# Mutating a minibinder against a MarR family regulator

The target is a MarR family transcriptional regulator from Enterobacteriaceae.

Target sequence: MLDKLGLTYPQYLVMITLWNQDGRTVKELGGILFLESSTLTPLLKRLESAGLITRTRNPKDEREVLIHLTEKGDTLKIEASNITRCIVDTLGMDADAVADIKSSVDKIRDRLHRAQRPDN

Starting binder: SKKEELEKVKETFEKFPGVFFGGDSEEFEKFSEKLEKFANGDDDDDAVDFLLKHLKRLSIPFDFLLEILN

Predicted starting complex, target first:
Amino acid sequence: MLDKLGLTYPQYLVMITLWNQDGRTVKELGGILFLESSTLTPLLKRLESAGLITRTRNPKDEREVLIHLTEKGDTLKIEASNITRCIVDTLGMDADAVADIKSSVDKIRDRLHRAQRPDN
Amino acid sequence: SKKEELEKVKETFEKFPGVFFGGDSEEFEKFSEKLEKFANGDDDDDAVDFLLKHLKRLSIPFDFLLEILN
């Protein structure tokens, strides 16, 4: 699946995040993905080299780097959607099944938060 | 039961390793082992932190899948 898009899994997560909302800072992406800048920067450089994003300094704050989709990066969403639908159909999952599993994941996440209490 | 929810999640990730783990079977096995430890009541702070990070990242492709299917 991801080989057809030319993406690694972390790159795929970045692209999904940008398809949801373009023009995010590197810091925002790191927070969403739980990745340090030292890990995220080489990944973004490869996406830029592939022509999928641009990295520009914020004109109002030169310490910030803004990430925008190119036309190629934006158009890739269509192909990703088609491939994802094809995989889900092949595995026999519909929207109700995906939503049910997401609900179970949310419940597990809540239990993990309750378990997150160090003794000291 | 809560154990049933954990098994359902584990089975889903076995079907979609390319979507959720980049096709890295070692990373999936690590996640699966820690998930089983949590299900059995083994409290390991490193395992809980690992699971929380990965489950939160997994919301990204889940939301994309739901958008596509709706």
């Amino acid at each position: 699946m991801l080989d057809k898009l030319g993406l690694t899994y972390p790159q795929y997560l970045v692209m999904i995040t940008l398809w949801n909302q373009d023009g995010r800072t590197v810091k925002e992406l790191g927070g969403i993905l739980f990745l340090e800048s030292s890990t995220l920067t080489p990944l973004l450089k490869r996406l830029e080299s592939a022509g999928l994003i641009t990295r520009t300094r914020n004109p109002k704050d030169e310490r910030e780097v803004l990430i925008h989709l190119t036309e190629k990066g934006d158009t890739l969403k269509i192909e990703a959607s088609n491939i994802t639908r094809c995989i889900v159909d092949t595995l026999g999952m519909d929207a109700d099944a995906v939503a049910d599993i997401k609900s179970s994941v949310d419940k597990i996440r809540d239990r993990l938060h309750r378990a997150q209490r160090p003794d000291n | 039961s809560k154990k049933e929810e954990l098994e359902k999640v584990k089975e889903t990730f076995e079907k979609f390793p390319g979507v959720f783990f980049g096709g890295d079977s070692e990373e999936f096995e690590k996640f699966s082992e820690k998930l089983e430890k949590f299900a059995n009541g083994d409290d390991d702070d490193d395992a809980v932190d690992f699971l929380l990070k990965h489950l939160k990242r997994l919301s990204i492709p889940f939301d994309f899948l739901l958008e596509i299917l709706n």

All structures and binding effects described here are computed, and none has been measured.

## Phe62 to Leu

The mutant with leucine in place of Phe62 is predicted to bind more tightly than the starting design. The phenylalanine lies against the target's Val98, Ile101, Lys102 and Val105, whereas leucine keeps only the last two. The binder's Val9 and Phe13 now reach Ile101, and its Glu5 hydrogen-bonds to Ser104, so the smaller side chain probably lets the first helix settle against the target. Leu62 is carried forward.

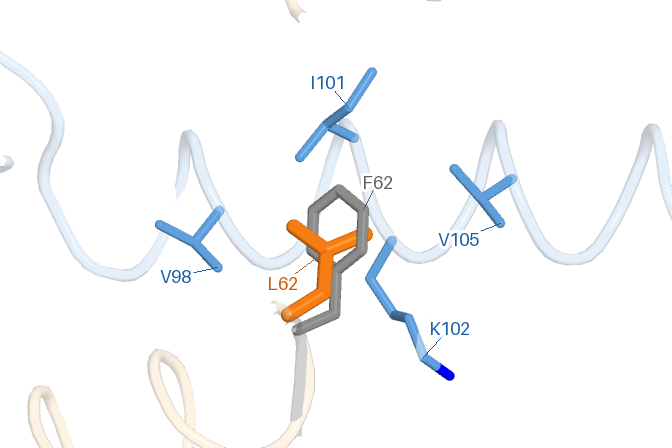
Leucine in place of Phe62 beside target Val98, Ile101, Lys102 and Val105, with the old side chain gray, the new one orange and target residues blue. In every panel, a dashed line is a polar contact in that particular model; some don't hold up in repeat predictions, and the text doesn't count them.

## Phe13 to Tyr, Ile68 to Met

Putting tyrosine in place of Phe13 and methionine in place of Ile68 lowers predicted affinity relative to the best design so far. Tyr13 loses the target's Ile101 and Val105, perhaps because a hydroxyl is unwelcome on that greasy surface. Met68 keeps the target's Ser81, gives up Thr84 and trades packing on Arg85 for a backbone hydrogen bond. Either mutation could be responsible, and neither is kept.

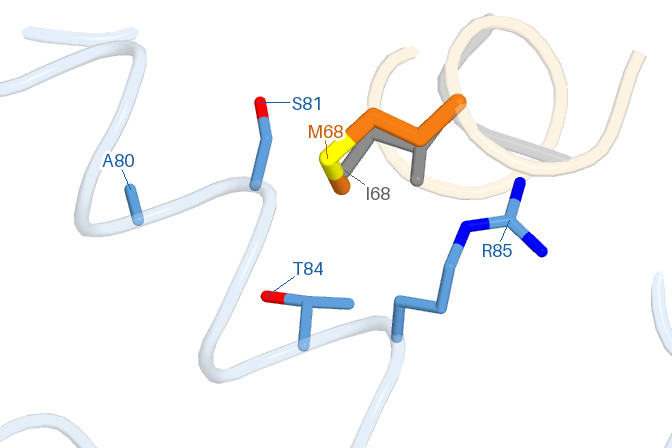
Methionine in place of Ile68, with target Ser81, Thr84 and Arg85.

## Leu65 to Asn, Glu67 to Ile

With asparagine in place of Leu65 and isoleucine in place of Glu67, the computed verdict is a large loss. In the binder's third helix, Leu65 covers the target's Thr84, Val88 and Val98. Asparagine hydrogen-bonds to the threonine but abandons both valines, while Ile67 cannot replace the salt bridge to target Lys77. One hydrogen bond seems poor compensation, and the pair is discarded.

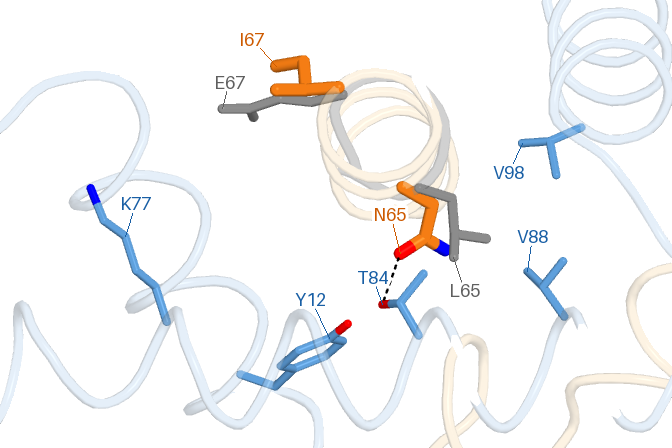
Asparagine in place of Leu65 and isoleucine in place of Glu67, with target Lys77, Thr84, Val88 and Val98.

## Lys2 to Arg, Arg57 to Met, Leu69 to Ile

The mutant with arginine in place of Lys2, methionine in place of Arg57 and isoleucine in place of Leu69 is expected to bind less tightly, and is set aside. Arg2 still meets the target's Arg111, and Ile69 adds Val88 to its contacts. The likeliest cost is at 57: methionine still touches target Leu13 but cannot donate arginine's hydrogen bonds to the backbone of target Leu33 and Phe34.

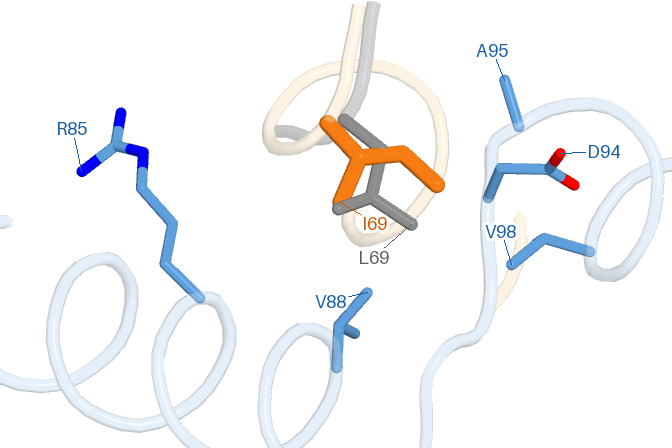
Isoleucine in place of Leu69, with target Val88, Ala95 and Val98.

## Lys56 to Asn, Leu62 to Trp, Leu66 to Asn

Asparagine in place of Lys56, tryptophan in place of Leu62 and asparagine in place of Leu66 together lower modelled affinity sharply. Asn56 gains a hydrogen bond to the target's Arg109, but Asn66 largely leaves the patch of Val98, Ala99 and Lys102. Trp62 takes up target Ile101 while the binder's Val9 loses it, which suggests crowding. None is retained.

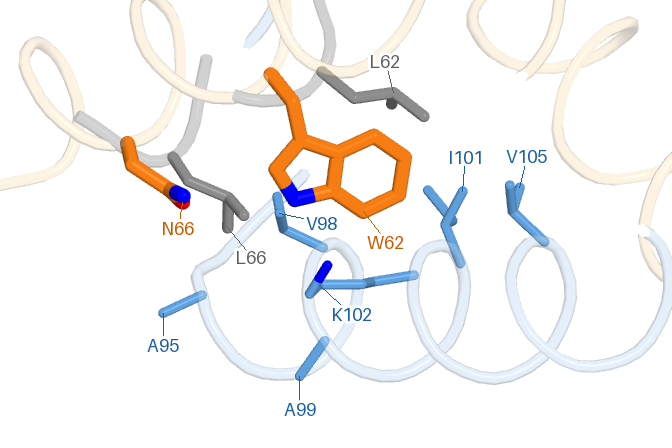
Tryptophan in place of Leu62 and asparagine in place of Leu66, with target Val98, Ala99, Ile101 and Lys102.

## Ile68 to Val

For valine in place of Ile68, the predicted verdict is neutral. Valine loses the target's Thr84, stays against Ser81 and Arg85, and makes a backbone hydrogen bond to the latter. Isoleucine's extra carbon apparently contributes little here. The best design so far stands.

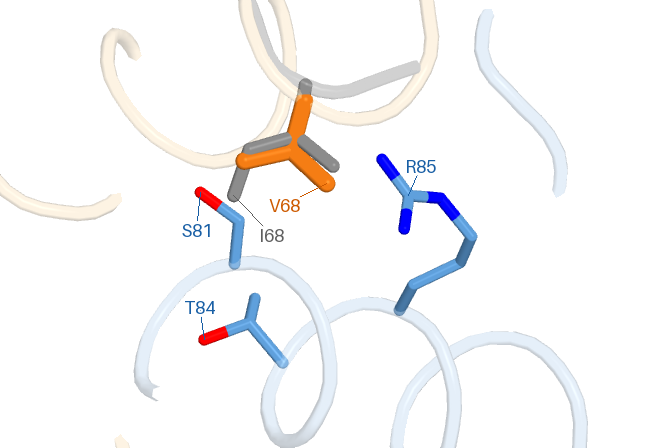
Valine in place of Ile68, with target Ser81, Thr84 and Arg85.

## Leu62 to Phe, Leu65 to Glu, Leu69 to Tyr

The mutant with phenylalanine in place of Leu62, glutamate in place of Leu65 and tyrosine in place of Leu69 is predicted to bind far less tightly, and is dropped. Its placement on the target is too uncertain to read new contacts from. Pushing a charge toward the target's Val88 and Val98, where Leu65 sat, is one plausible cause.

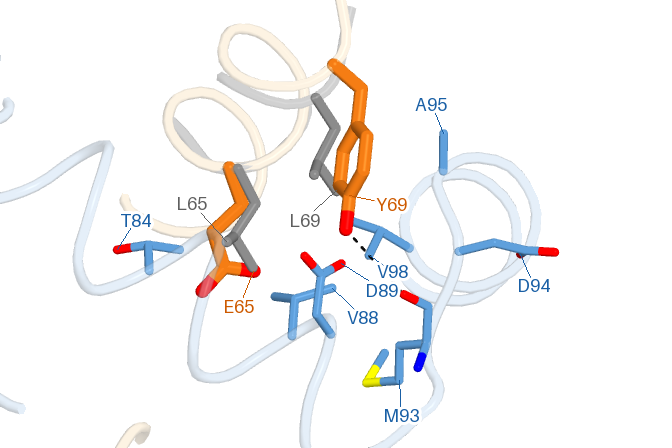
Tyrosine in place of Leu69 and glutamate in place of Leu65, with target Thr84, Val88, Ala95 and Val98.

## Val19 to Ile, Leu35 to Ala, Leu65 to Val

Isoleucine in place of Val19, alanine in place of Leu35 and valine in place of Leu65 leave expected affinity about unchanged. Ile19 adds a backbone hydrogen bond to the target's Tyr9, and the binder's Leu35 had little contact to lose. Val65 misses target Val88 but holds Thr84 and Val98, so a smaller nonpolar residue seems tolerable. These mutations are not adopted.

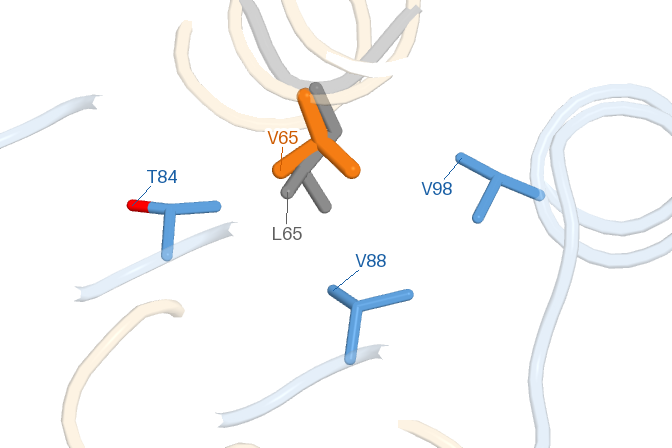
Valine in place of Leu65, with target Thr84, Val88 and Val98.

## Val9 to Gln, Asn70 to Ile

Glutamine in place of Val9, with isoleucine in place of Asn70, gives a large predicted loss and goes no further. The binder's terminal residue makes little contact either way, which points toward position 9. Glutamine gives up the target's Ile101 and hydrogen-bonds to Ser104, while the binder's Glu5 loses that serine and its Lys8 loses a salt bridge to Asp100. A longer, polar side chain appears to unsettle the first helix.

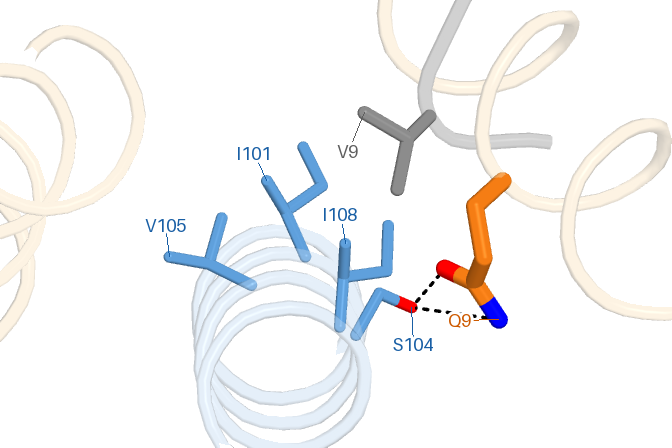
Glutamine in place of Val9, with target Ile101, Ser104, Val105 and Ile108.

## Leu52 to Asn, Lys53 to Pro, Glu67 to Lys

The mutant with asparagine in place of Leu52, proline in place of Lys53 and lysine in place of Glu67 is modelled to bind less tightly. Leu52 rests on the target's Leu112, His113 and Gln116, a surface asparagine only grazes. Pro53 still meets target Phe34 but may strain its own helix. Lys67 exchanges the salt bridge to target Lys77 for a hydrogen bond to target Asn20. All three are plausible costs, and none is kept.

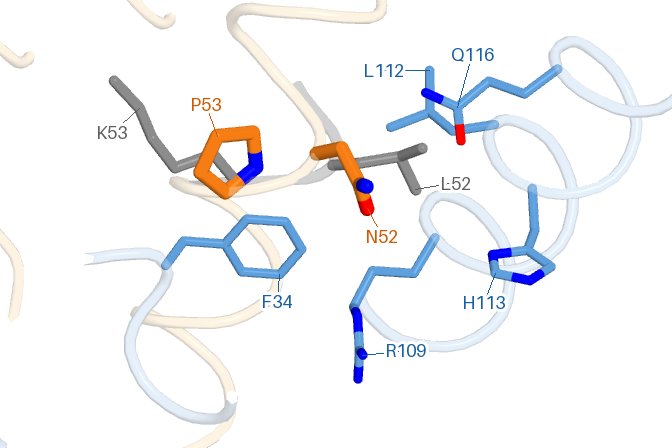
Asparagine in place of Leu52 and proline in place of Lys53, with target Phe34, Leu112, His113 and Gln116.

## Lys56 to Ser, Leu65 to Met

Serine in place of Lys56 and methionine in place of Leu65 raise predicted affinity. Ser56 stays on the target's Phe34 and takes over a hydrogen bond to Arg109 from the binder's Ser59. Removing a positive charge near that arginine may help, although the earlier mutant carrying Asn56 made a similar bond and fared poorly. Met65 lets go of target Val98 but keeps nonpolar cover on Thr84 and Val88. The credit cannot be divided, and both are carried forward.

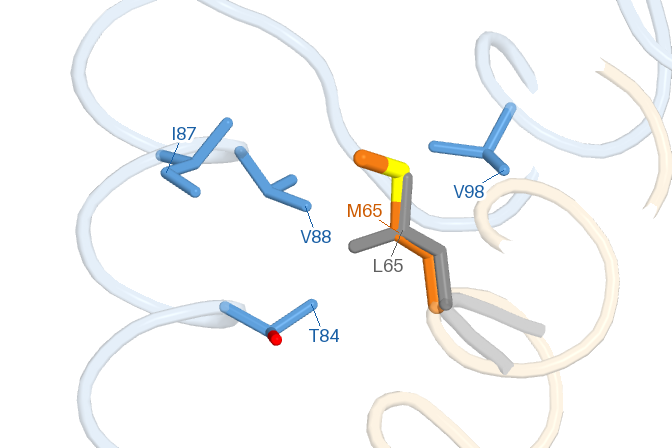
Methionine in place of Leu65, with target Thr84, Val88 and Val98.

## Gly22 to Trp, Leu52 to Trp, Leu69 to Phe

With tryptophan in place of Gly22, tryptophan in place of Leu52 and phenylalanine in place of Leu69, the computed verdict is a loss. Trp22 reaches the target's Tyr9, Phe69 adds Asp94, and Trp52 gains Phe34 while losing Leu112. Losing that leucine, or the glycine's flexibility, may matter, but the contacts do not clearly explain the result. The best design so far is unchanged.

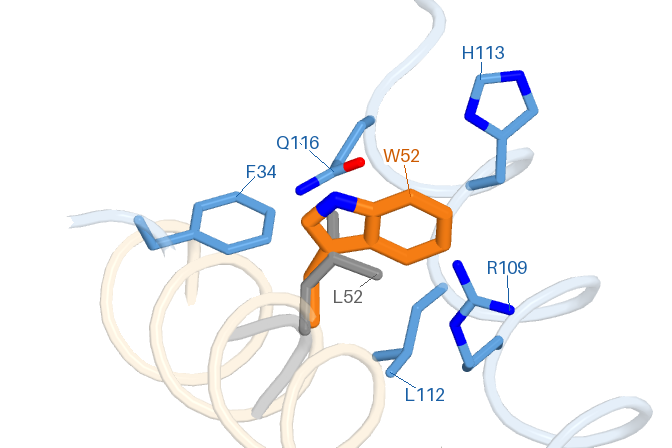
Tryptophan in place of Leu52, with target Phe34, Arg109, Leu112, His113 and Gln116.

## Glu5 to Gln, Leu35 to Met, Leu62 to Phe

The mutant with glutamine in place of Glu5, methionine in place of Leu35 and phenylalanine in place of Leu62 is predicted to bind less tightly, and is passed over. Gln5 loses the salt bridge to the target's Lys107 and the hydrogen bond to Ser104, while Met35 only brushes Ile108. With Phe62 restored, the binder's Phe13 comes off target Ile101, consistent with the crowding inferred earlier.

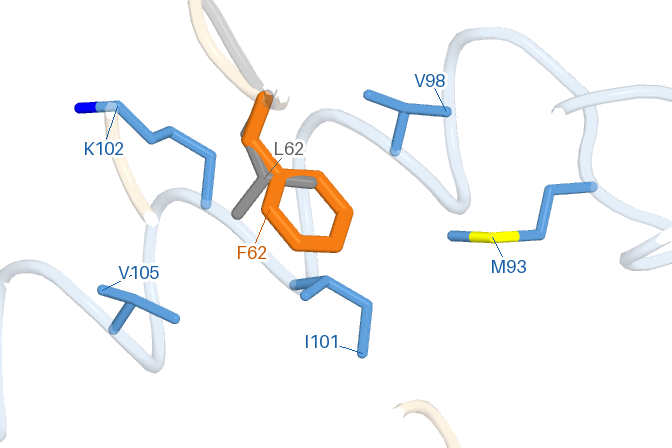
Phenylalanine in place of Leu62, with target Ile101, Lys102 and Val105.

## Glu5 to Asp, Val19 to Tyr, Leu52 to Ile

Aspartate in place of Glu5, tyrosine in place of Val19 and isoleucine in place of Leu52 increase modelled affinity. Asp5 forgoes the salt bridge to the target's Lys107 but keeps the Ser104 hydrogen bond and adds Ile108. From the binder's loop, Tyr19 retains target Ile87 and both stacks against and hydrogen-bonds to Tyr12. Ile52 exchanges target Arg109 for Phe34 and, unlike tryptophan, holds Leu112. Any of these could contribute, and all are carried forward.

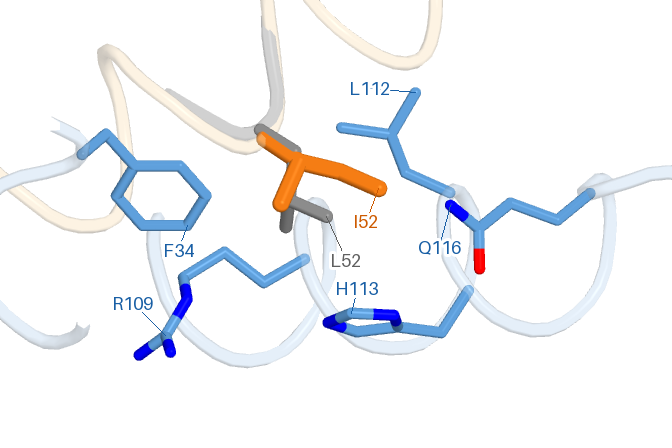
Isoleucine in place of Leu52, with target Phe34, Arg109, Leu112, His113 and Gln116.

## Phe20 to Trp, Asp49 to Lys, Ile68 to Val

For tryptophan in place of Phe20, lysine in place of Asp49 and valine in place of Ile68, the predicted verdict is a gain. Trp20 trades a backbone hydrogen bond to the target's Tyr9 for nonpolar contact with Leu91. Position 49 only skims target Gln116 either way, and Val68, neutral on its own earlier, keeps isoleucine's partners. The tryptophan is thus the likeliest contributor, though it is not tested alone. All three are retained.

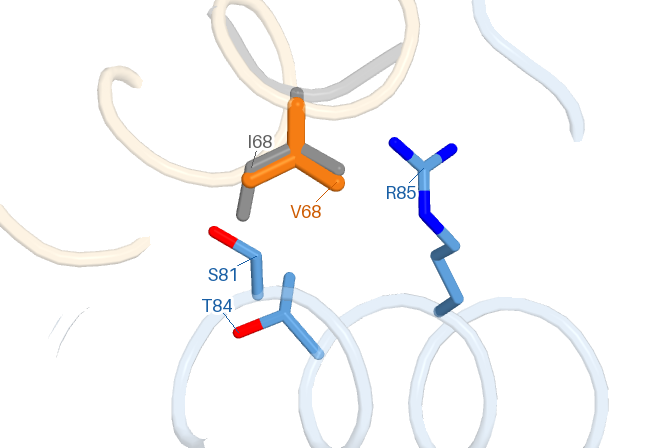
Valine in place of Ile68, with target Ser81, Thr84 and Arg85.

## Ala39 to Gly, Leu58 to Phe, Leu69 to Ala

The mutant with glycine in place of Ala39, phenylalanine in place of Leu58 and alanine in place of Leu69 is expected to bind less tightly, and is not kept. Binder positions 39 and 58 make little contact, though glycine may loosen the second helix. Ala69 touches the target's Ala95 but falls short of Val88, and the binder's Phe13 loses Ile101 and Val105. Thinner hydrophobic packing is a reasonable explanation.

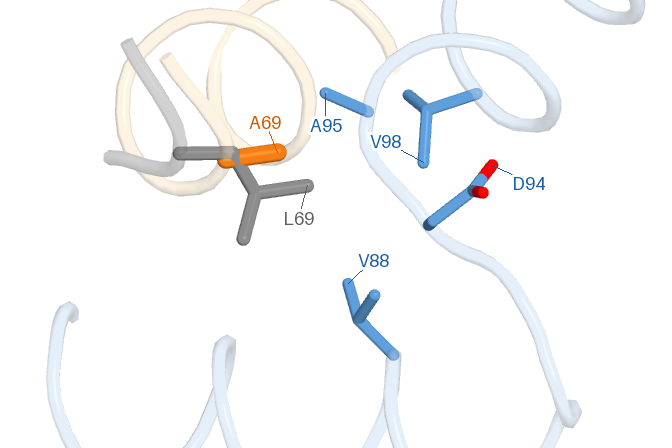
Alanine in place of Leu69, with target Val88, Ala95 and Val98.

## What this target wants from a binder

The best design overall carries the mutations to Asp5, Tyr19, Trp20, Lys49, Ile52, Ser56, Leu62, Met65 and Val68. It is predicted to bind far more tightly than the starting design, with a confidently modelled interface.

Final binder: SKKEDLEKVKETFEKFPGYWFGGDSEEFEKFSEKLEKFANGDDDDDAVKFLIKHLSRLSIPLDFMLEVLN

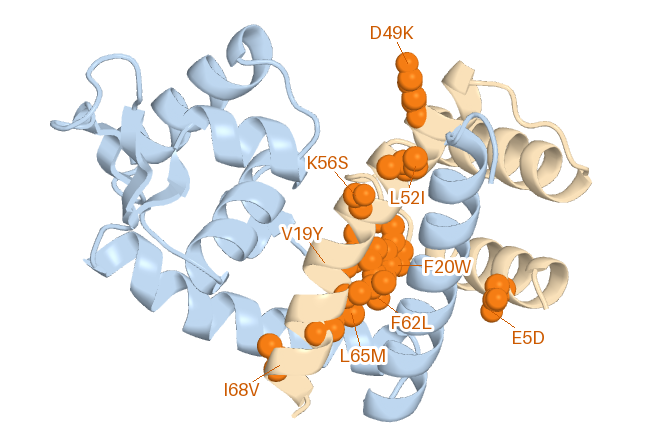
The final complex, with the target pale blue, the binder pale orange and side chains that differ from the start as orange spheres.

The predictions favor nonpolar side chains of the right size, though most evidence comes from combined mutations. The binder's Val9 and Phe13 cover the target's Ile101 and Val105, with leucine preferred over phenylalanine beside them at 62. Binder Ile52 covers target Leu112, while Met65, Leu66 and Leu69 span the surface around Val88 and Val98. Valine suffices at 68, and aromatics at 19 and 20 reach the target's Tyr12, Ile87 and Leu91.

The favored polar contacts are binder Arg57 to the backbone of target Leu33 and Phe34, Glu67 to Lys77, an acidic residue at 5 to Ser104, and Ser56 to Arg109. The predictions argue against polar replacements at binder positions 9, 13, 52, 65 and 66, against large rings at 52, 62 and 69, and against giving up Arg57 or Glu67.